# A nanobody against an Oceanicoccus STAS/SEC14 domain protein

The starting design is a nanobody that lies along a helix of its target, a STAS/SEC14 domain-containing protein from Oceanicoccus. All structures and binding changes here are computed predictions, not laboratory observations.

Target: MNMPCVPKWLGKIIHWNFKGEITTEQLIDTFAELYGDARFDDTRGQVRNYREIKGAFTVEDVRKIAAYDRAAAKTNPYMKVAVVTTGHETHSAFAALYDAELYDTNWEISLFTCEEEALAWVG

Starting nanobody: QVQLVESGGGLVQAGGSLRLSCAASGFTFSNSIMAWYRQAPGKEREWVAAIVVDGGRARYADSVKGRFTISRDNAKNTVYLQMNSLKPEDTAVYYCNVFPIRDNRLTDPYWGQGTQVTVSA

Predicted complex (target, then binder):
């Protein structure tokens, strides 16, 4: 149904623009492909834009995504992850769940509603 | 049936400290996400800090990092916000909020009625 999301590299920042109906498994597959990319070890920032994604994450979805990122943090210990959303207050709660799963990492997570602010923060 | 009661607000001089409390009842405290928000006059409500009650680390807005600490006492069903090095810009009504986790989902949030914090220059 949906194409996998194709990341865009901006120097040492990787940008994801997720659109439409994307399952948690598809998200994980795209992150797993990033983590296998030779450029990942030099990546220091990610912008994950969810403004156009359809559907809602469950608690388990967020925890699965966090588990993959936690594993990636073992090989790339310092990362800024900017999450771009529409600003609904549930997004702050999901960010807390995500961040709690990364408690023993040096990955920094922040929420934005503006992609330009997110890019500035990571870069 | 869910009730959140904030307390501990007041008037304080810049540089001072306050500790806010949010006493919670009517839900399973250990399976929830609790947060503090604030709203200054004429401004949108903004997120300040959050904690997964059973989880590891807390999250903070950039404007309060290093100055504010969210914590919990599960035995008392209470969440705290320790506010140090207060600035006039921290003046707001502070609200406690909870998102219960039910059946693998975040349910709709519950809000307290708020407690006023006023920081004078």
């Amino acid at each position: 149904m949906n194409m996998p999301c194709v990341p865009k590299w901006l120097g040492k920042i990787i940008h994801w623009n997720f659109k439409g109906e994307i399952t948690t498994e598809q998200l994980i597959d795209t992150f797993a492909e990033l983590y296998g990319d030779a450029r990942f070890d030099d990546t220091r920032g990610q912008v994950r834009n969810y403004r156009e994604i359809k559907g809602a994450f469950t608690v388990e979805d967020v925890r699965k995504i966090a588990a993959y990122d936690r594993a990636a943090a073992k090989t790339n210990p310092y990362m800024k992850v900017a999450v771009v959303t529409t600003g609904h207050e549930t997004h702050s709660a999901f960010a807390a769940l995500y961040d709690a799963e990364l408690y023993d990492t040096n990955w920094e997570i922040s929420l934005f509603t503006c992609e330009e602010e997110a890019l500035a923060w990571v870069g | 049936q869910v009730q959140l009661v904030e307390s501990g607000g007041g008037l304080v001089q810049a540089g001072g400290s306050l500790r806010l409390s949010c006493a919670a009842s009517g839900f399973t405290f250990s399976n929830s996400i609790m947060a503090w928000y604030r709203q200054a006059p004429g401004k949108e409500r903004e997120w300040v800090a959050a904690i997964v009650v059973d989880g590891g680390r807390a999250r903070y807005a950039d404007s309060v990092k290093g100055r504010f600490t969210i914590s919990r006492d599960n035995a008392k069903n209470t969440v705290y916000l320790q506010m140090n090095s207060l600035k006039p810009e921290d003046t707001a009504v502070y609200y406690c909020n909870v998102f219960p986790i039910r059946d693998n989902r975040l349910t709709d949030p519950y809000w307290g009625q708020g407690t006023q914090v006023t920081v004078s220059a």

Numbering is sequential along each chain, not an antibody scheme. The binder's Ile33 and Val52 cover the target's Ala93, Ala96, Leu97 and Ala100, while its Arg57 and Arg59 form salt bridges with target Asp99. In CDR3, Phe99 rests on the helix near target Thr90, and Asn104 hydrogen-bonds to the target's Thr58–Glu60 stretch.

Replacements are always in the binder, and each variant is compared with its parent, the best design so far.

## CDR2 and the CDR3 loop

Problem: With threonine in place of Val52 and lysine in place of Arg57, is predicted binding stronger or weaker?

Solution: Much weaker, with no reliable pose. Threonine brings a hydroxyl to a nonpolar patch, and lysine probably cannot reproduce arginine's hydrogen bonds to the backbone of target Asp99, Leu102, Thr105 and Trp107. Either could be responsible.

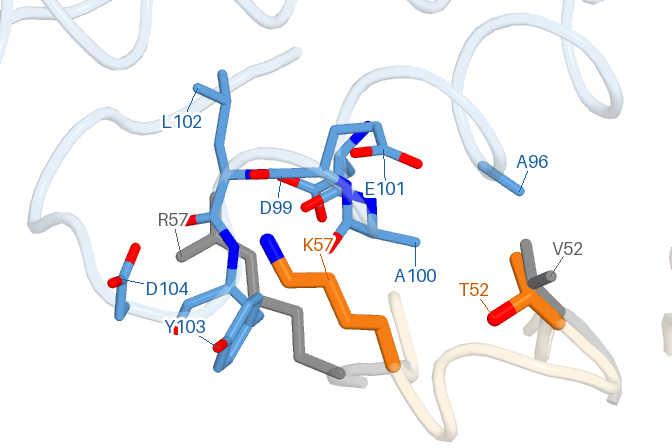
Thr52 and Lys57, overlaid on the parent's pose near target Ala96, Asp99 and Tyr103, with old side chains gray, new ones orange and target residues blue. In every panel, a dashed line is a polar contact in that particular model; the text counts only contacts that most of the models share.

Problem: True or false: methionine in place of Asn104 weakens predicted binding.

Solution: True, greatly, and the model finds no convincing pose. Asparagine hydrogen-bonds to target Thr58 and the backbone of Glu60, and pairs backbones with Val59. Methionine lacks the side-chain amide that probably secures this arrangement.

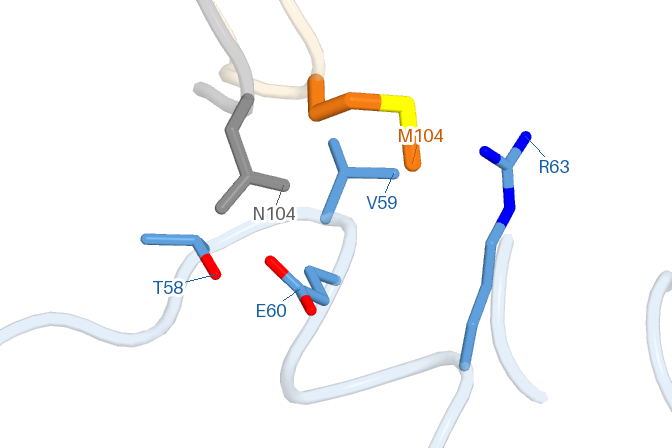
Methionine at 104, with target Thr58, Val59 and Glu60.

Problem: Glycine in place of Ser30 and isoleucine in place of Leu106: keep or toss?

Solution: Keep; predicted binding improves, and this becomes the parent. Isoleucine retains leucine's contacts with target Val59 and Phe94 and adds Thr90 and Ala93, while binder Tyr37 gains a hydrogen bond to target Ser92. Better packing is plausible, but position 30 may contribute despite making no stable contact.

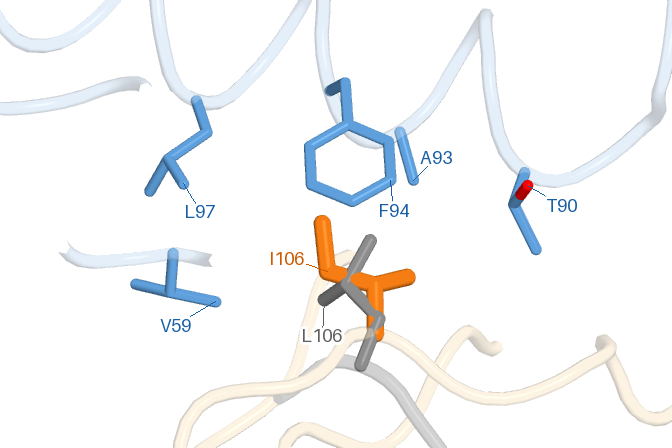
Isoleucine at 106, among target Val59, Thr90, Ala93 and Phe94.

## The helix around target Ala96

Problem: Is a variant with leucine in place of Ile33 and tyrosine in place of Arg59 predicted to bind more tightly than the parent?

Solution: No, far less tightly, without a dependable pose. In the parent, Ile33 touches target Ala93, and Arg59 lies over Ala95, Ala96 and Asp99. Altered branching or a rigid ring may fit this flat surface poorly.

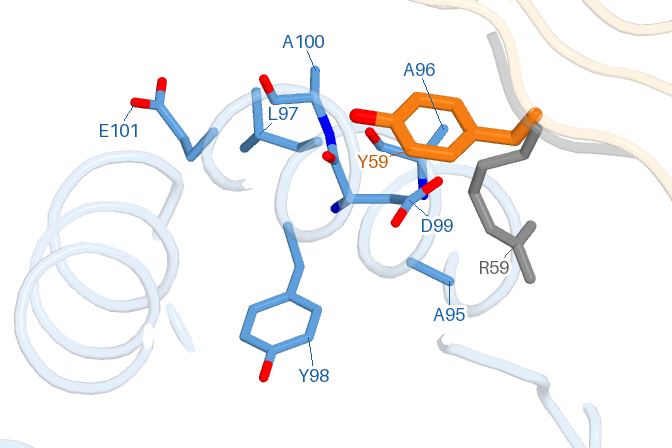
Tyrosine at 59, overlaid on the parent's pose near target Ala95, Ala96 and Asp99.

Problem: Would leucine in place of Arg57 and tyrosine in place of Asp108 be a predicted gain or loss?

Solution: A large loss, leaving the pose uncertain. Leucine cannot make arginine's hydrogen bonds or its salt bridge to target Asp99. Aspartate only grazes target His88 and Thr90, but tyrosine's added bulk could also matter.

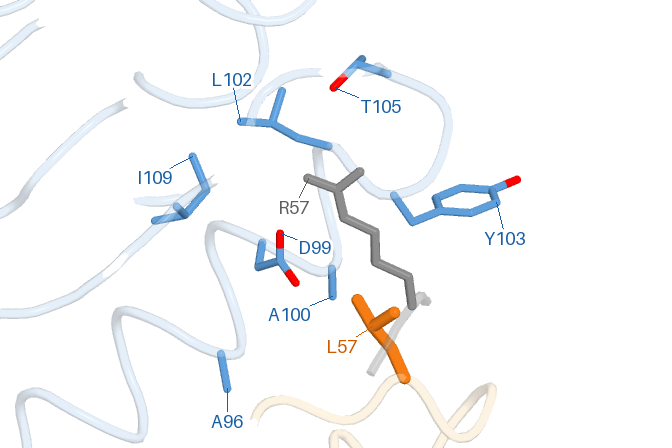
Leucine at 57, near target Asp99, Leu102 and Tyr103.

Problem: Does isoleucine in place of Ala50 make a stronger or weaker binder in the model?

Solution: Weaker. Isoleucine presses on target Ala96, which alanine only brushes, but binder Arg57 loses its packing on target Asp99 and Leu102 and a hydrogen bond to Asp99's backbone. The extra bulk seems to disturb neighbouring contacts.

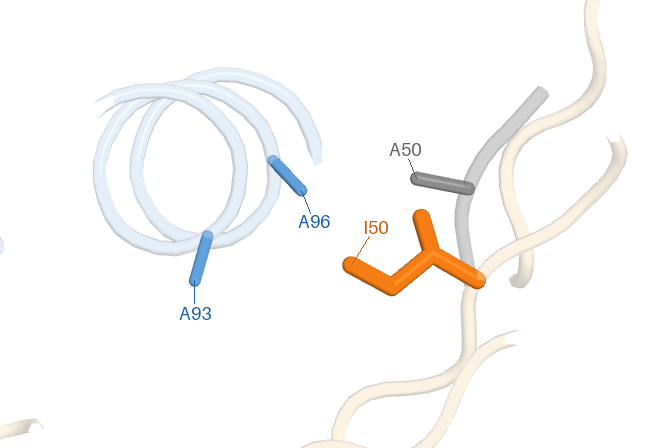
Isoleucine at 50, facing target Ala93 and Ala96.

## CDR3 near target Thr58 and Thr90

Problem: True or false: glycine in place of Phe99 and histidine in place of Asn104 weaken predicted binding.

Solution: True, severely, and no trustworthy pose emerges. Glycine removes the ring covering target Glu89, Thr90 and Ala93, while histidine may not match asparagine's hydrogen-bond geometry at Thr58.

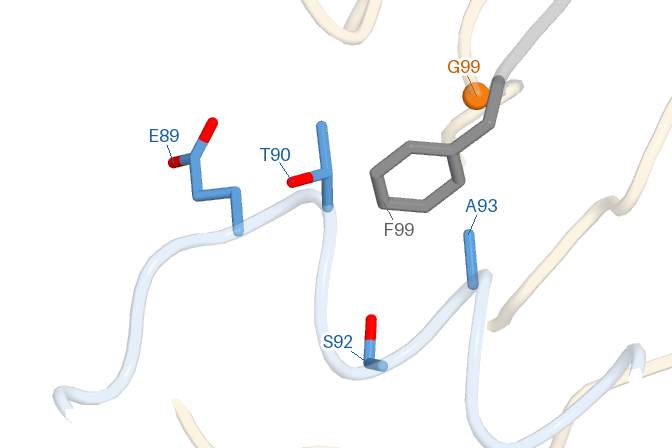
Glycine at 99, overlaid on the parent's pose near target Glu89, Thr90 and Ala93.

Problem: Aspartate in place of Asn104 and proline in place of Asp108: keep or toss?

Solution: Toss; predicted binding falls sharply, and the pose is unresolved. Aspartate keeps asparagine's shape but cannot donate side-chain hydrogen bonds, and puts negative charge near target Glu60. Proline replaces a marginal contact but may distort the loop.

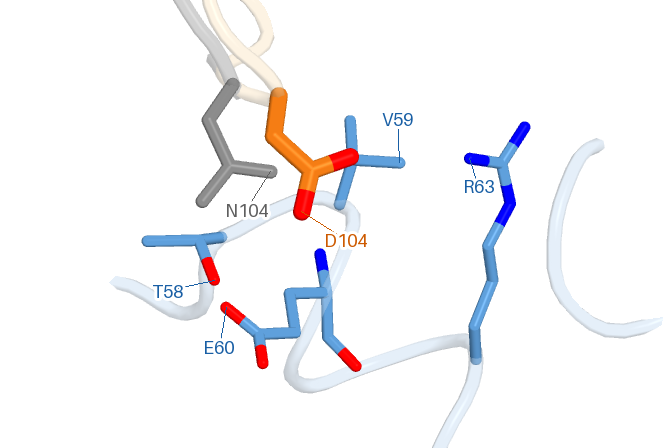
Aspartate at 104, with target Thr58, Val59 and Glu60.

Problem: With histidine in place of Phe99 and leucine in place of Ile106, is predicted binding tighter than the parent's?

Solution: No, about as tight, so the parent stays. Histidine keeps target Thr90 and Ala93 but loses Glu89; leucine keeps Val59, Ala93 and Phe94 but loses Thr90. Both may be tolerated, or their effects may cancel.

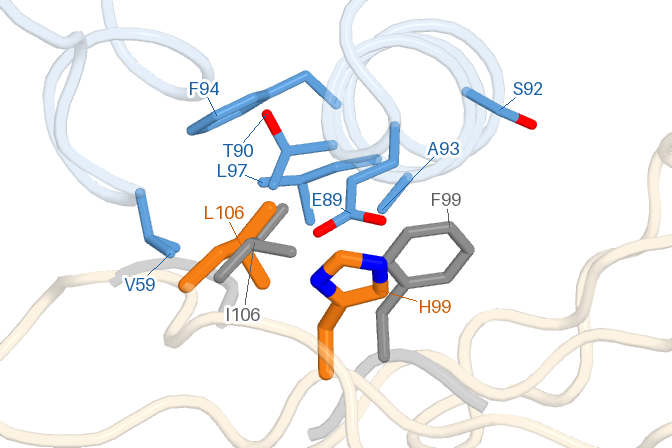
His99 and Leu106, near target Val59, Thr90, Ala93 and Phe94.

Problem: Would valine in place of Phe99 and phenylalanine in place of Ile106 be a predicted gain or loss?

Solution: A loss. Valine touches the same target residues as before, and the ring at 106 trades Thr90 for Leu97. Farther away, binder Arg57 loses its salt bridge and other contacts with target Asp99, suggesting that repacking CDR3 affects CDR2.

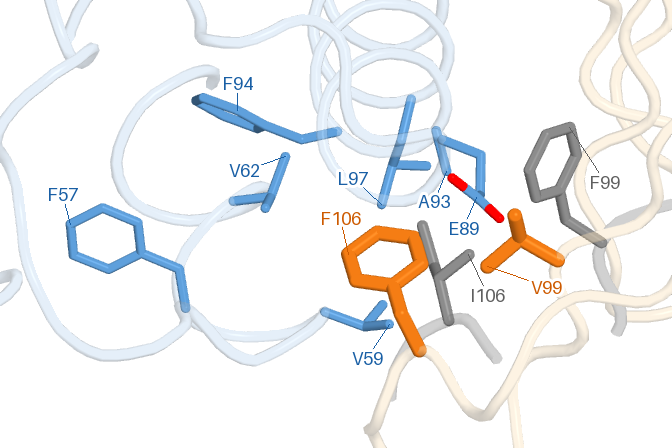
Val99 and Phe106, near target Val59, Glu89, Phe94 and Leu97.

## Both ends of the target helix

Problem: With histidine in place of Arg57 and leucine in place of Arg59, is predicted binding stronger or weaker?

Solution: Stronger, and this becomes the parent. Histidine gives up arginine's salt bridge and hydrogen bonds and rests against target Ala100 and Tyr103. Leucine still covers Ala95, Ala96 and Asp99. The binder's Tyr37 and Trp47 gain contacts with target Glu89 and Ser92, respectively. Compact side chains may let the framework sit closer, though neither replacement is tested alone.

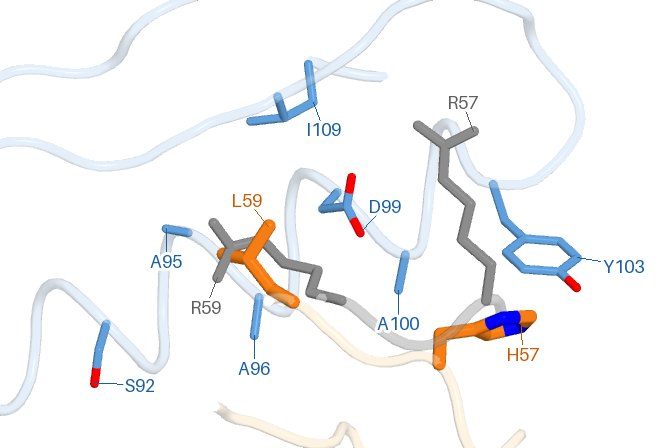
His57 and Leu59, near target Ala96, Asp99, Ala100 and Tyr103.

Problem: True or false: lysine in place of Val52 and histidine in place of Ile106 weaken predicted binding.

Solution: True, by a wide margin, with no credible pose. Valine covers target Ala96 and Ala100, and isoleucine covers Val59, Ala93 and Phe94. Burying charged or polar groups on these nonpolar surfaces is probably costly.

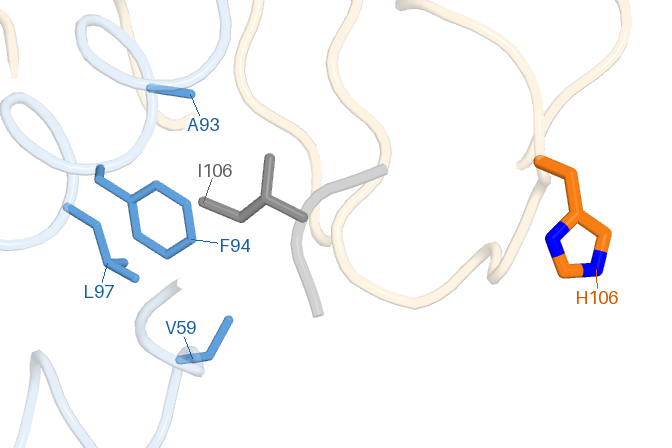
Histidine at 106, overlaid on the parent's pose near target Val59, Phe94 and Leu97.

Problem: Phenylalanine in place of His57 and serine in place of Phe99: keep or toss?

Solution: Toss; predicted binding is much worse, and the binder shifts. The new ring still meets target Ala100 and Tyr103, but serine loses Glu89 and Thr90 and scarcely reaches Ala93. Its short reach is a likely cause, though the ring may contribute.

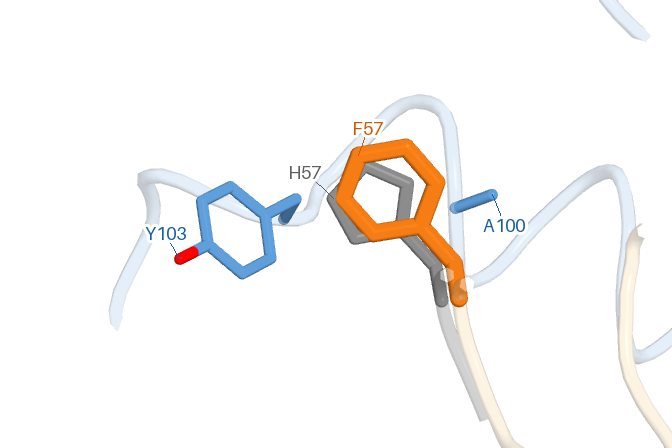
Phenylalanine at 57, beside target Ala100 and Tyr103.

Problem: Is a variant with glutamine in place of Phe99 predicted to bind more tightly than the parent?

Solution: Yes, and it becomes the parent. Glutamine gives up target Ala93 but still lies against Glu89, and now hydrogen-bonds to Thr90. Binder Tyr37 loses its hydrogen bonds, while binder Asp62 gains one to target Trp121 and Leu59 reaches target Ile109. A long, neutral, polar side chain appears to suit this polar end of the helix.

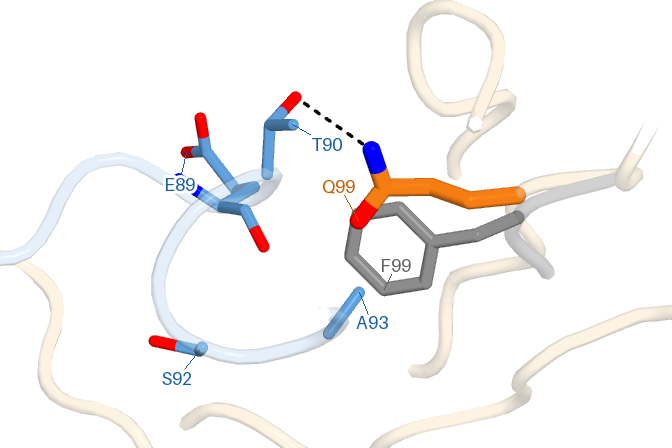
Glutamine at 99, near target Glu89, Thr90 and Ala93.

## Around target Leu97 and the interface edges

Problem: Would valine in place of Ile33 and threonine in place of Val52 be a predicted gain or loss?

Solution: A large loss. Both keep their partners among target Ala93, Ala96, Leu97 and Ala100. Some contacts vanish elsewhere, including binder Asp62's bond to target Trp121, but these hardly explain so large a drop. Reduced hydrophobic burial may be involved.

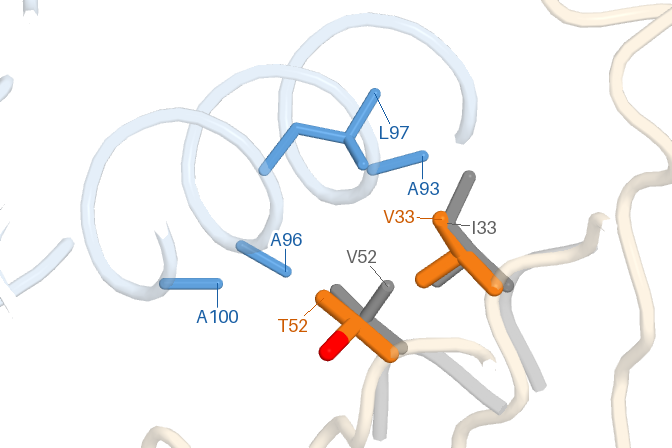
Val33 and Thr52, facing target Ala93, Ala96, Leu97 and Ala100.

Problem: Does asparagine in place of Ile101 make a stronger or weaker binder in the model?

Solution: Far weaker, with no settled pose. Isoleucine lies against target Leu97, whose hydrocarbon side chain offers an amide no hydrogen-bond partner. This position probably needs to stay nonpolar.

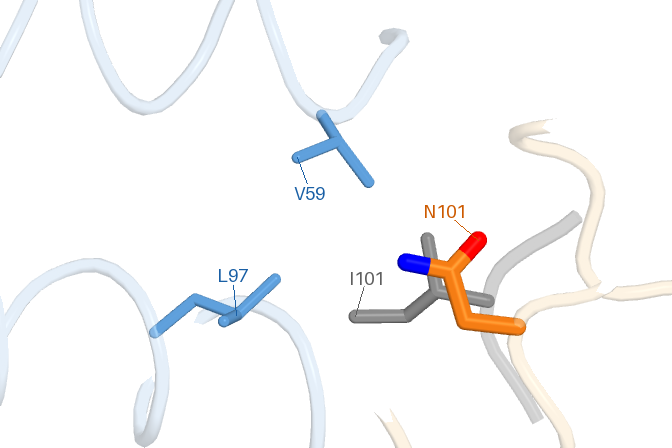
Asparagine at 101, overlaid on the parent's pose near target Val59 and Leu97.

Problem: True or false: aspartate in place of His57 weakens predicted binding.

Solution: True. Aspartate keeps contact with target Tyr103 but loses Ala100. It covers less surface than histidine, and nearby target Asp99 may repel its charge.

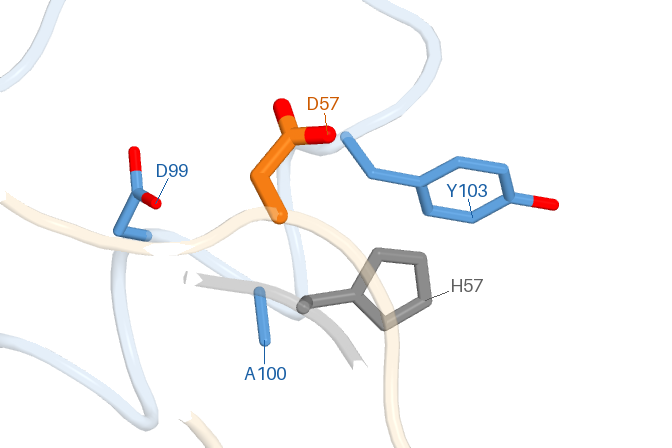
Aspartate at 57, near target Asp99, Ala100 and Tyr103.

Problem: Valine in place of His57 and histidine in place of Asn104: keep or toss?

Solution: Toss; predicted binding drops steeply, and no pose is well supported. Valine removes the ring against target Ala100 and Tyr103, while histidine again replaces the amide at Thr58. Every variant lacking Asn104 fares this way, which points toward that position without clearing valine.

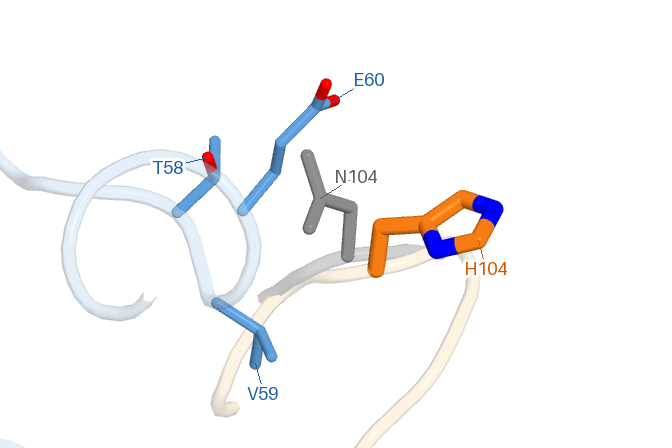
Histidine at 104, with target Thr58, Val59 and Glu60.

## The whole interface

The best design carries Gly30, His57, Leu59, Gln99 and Ile106. It is predicted to bind far better than the start, with a confidently modelled interface.

Final nanobody: QVQLVESGGGLVQAGGSLRLSCAASGFTFGNSIMAWYRQAPGKEREWVAAIVVDGGHALYADSVKGRFTISRDNAKNTVYLQMNSLKPEDTAVYYCNVQPIRDNRITDPYWGQGTQVTVSA

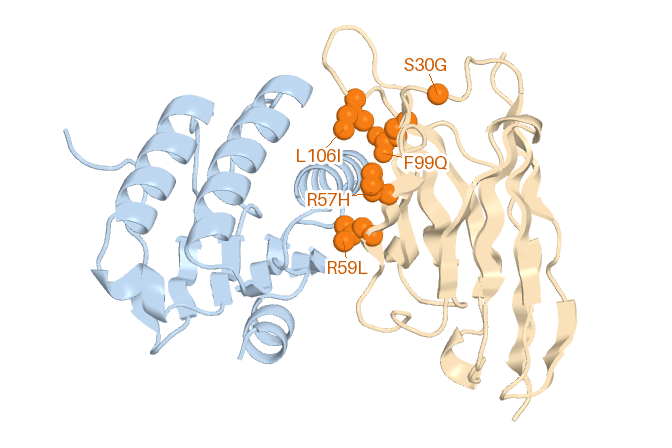
The final complex, with the target pale blue, the binder pale orange and side chains that differ from the start as orange spheres.

The predictions favor a nonpolar centre: binder Ile33, Val52, Ile101 and Ile106 covering the target helix from Ala93 to Ala100, with small Ala50 alongside. At the edges, they favor neutral amides, with Asn104 bonding to the target's Thr58–Glu60 stretch and Gln99 to target Thr90. His57 against target Tyr103 and Leu59 across target Ala95 and Ala96 are preferred, as a pair, to the arginines, so a salt bridge to target Asp99 appears dispensable.

The predictions argue against polar side chains in the centre, extra bulk at 50, negative charge at 57 and replacing Asn104. Very small residues at 99 also look unfavorable, although they appear only alongside other replacements.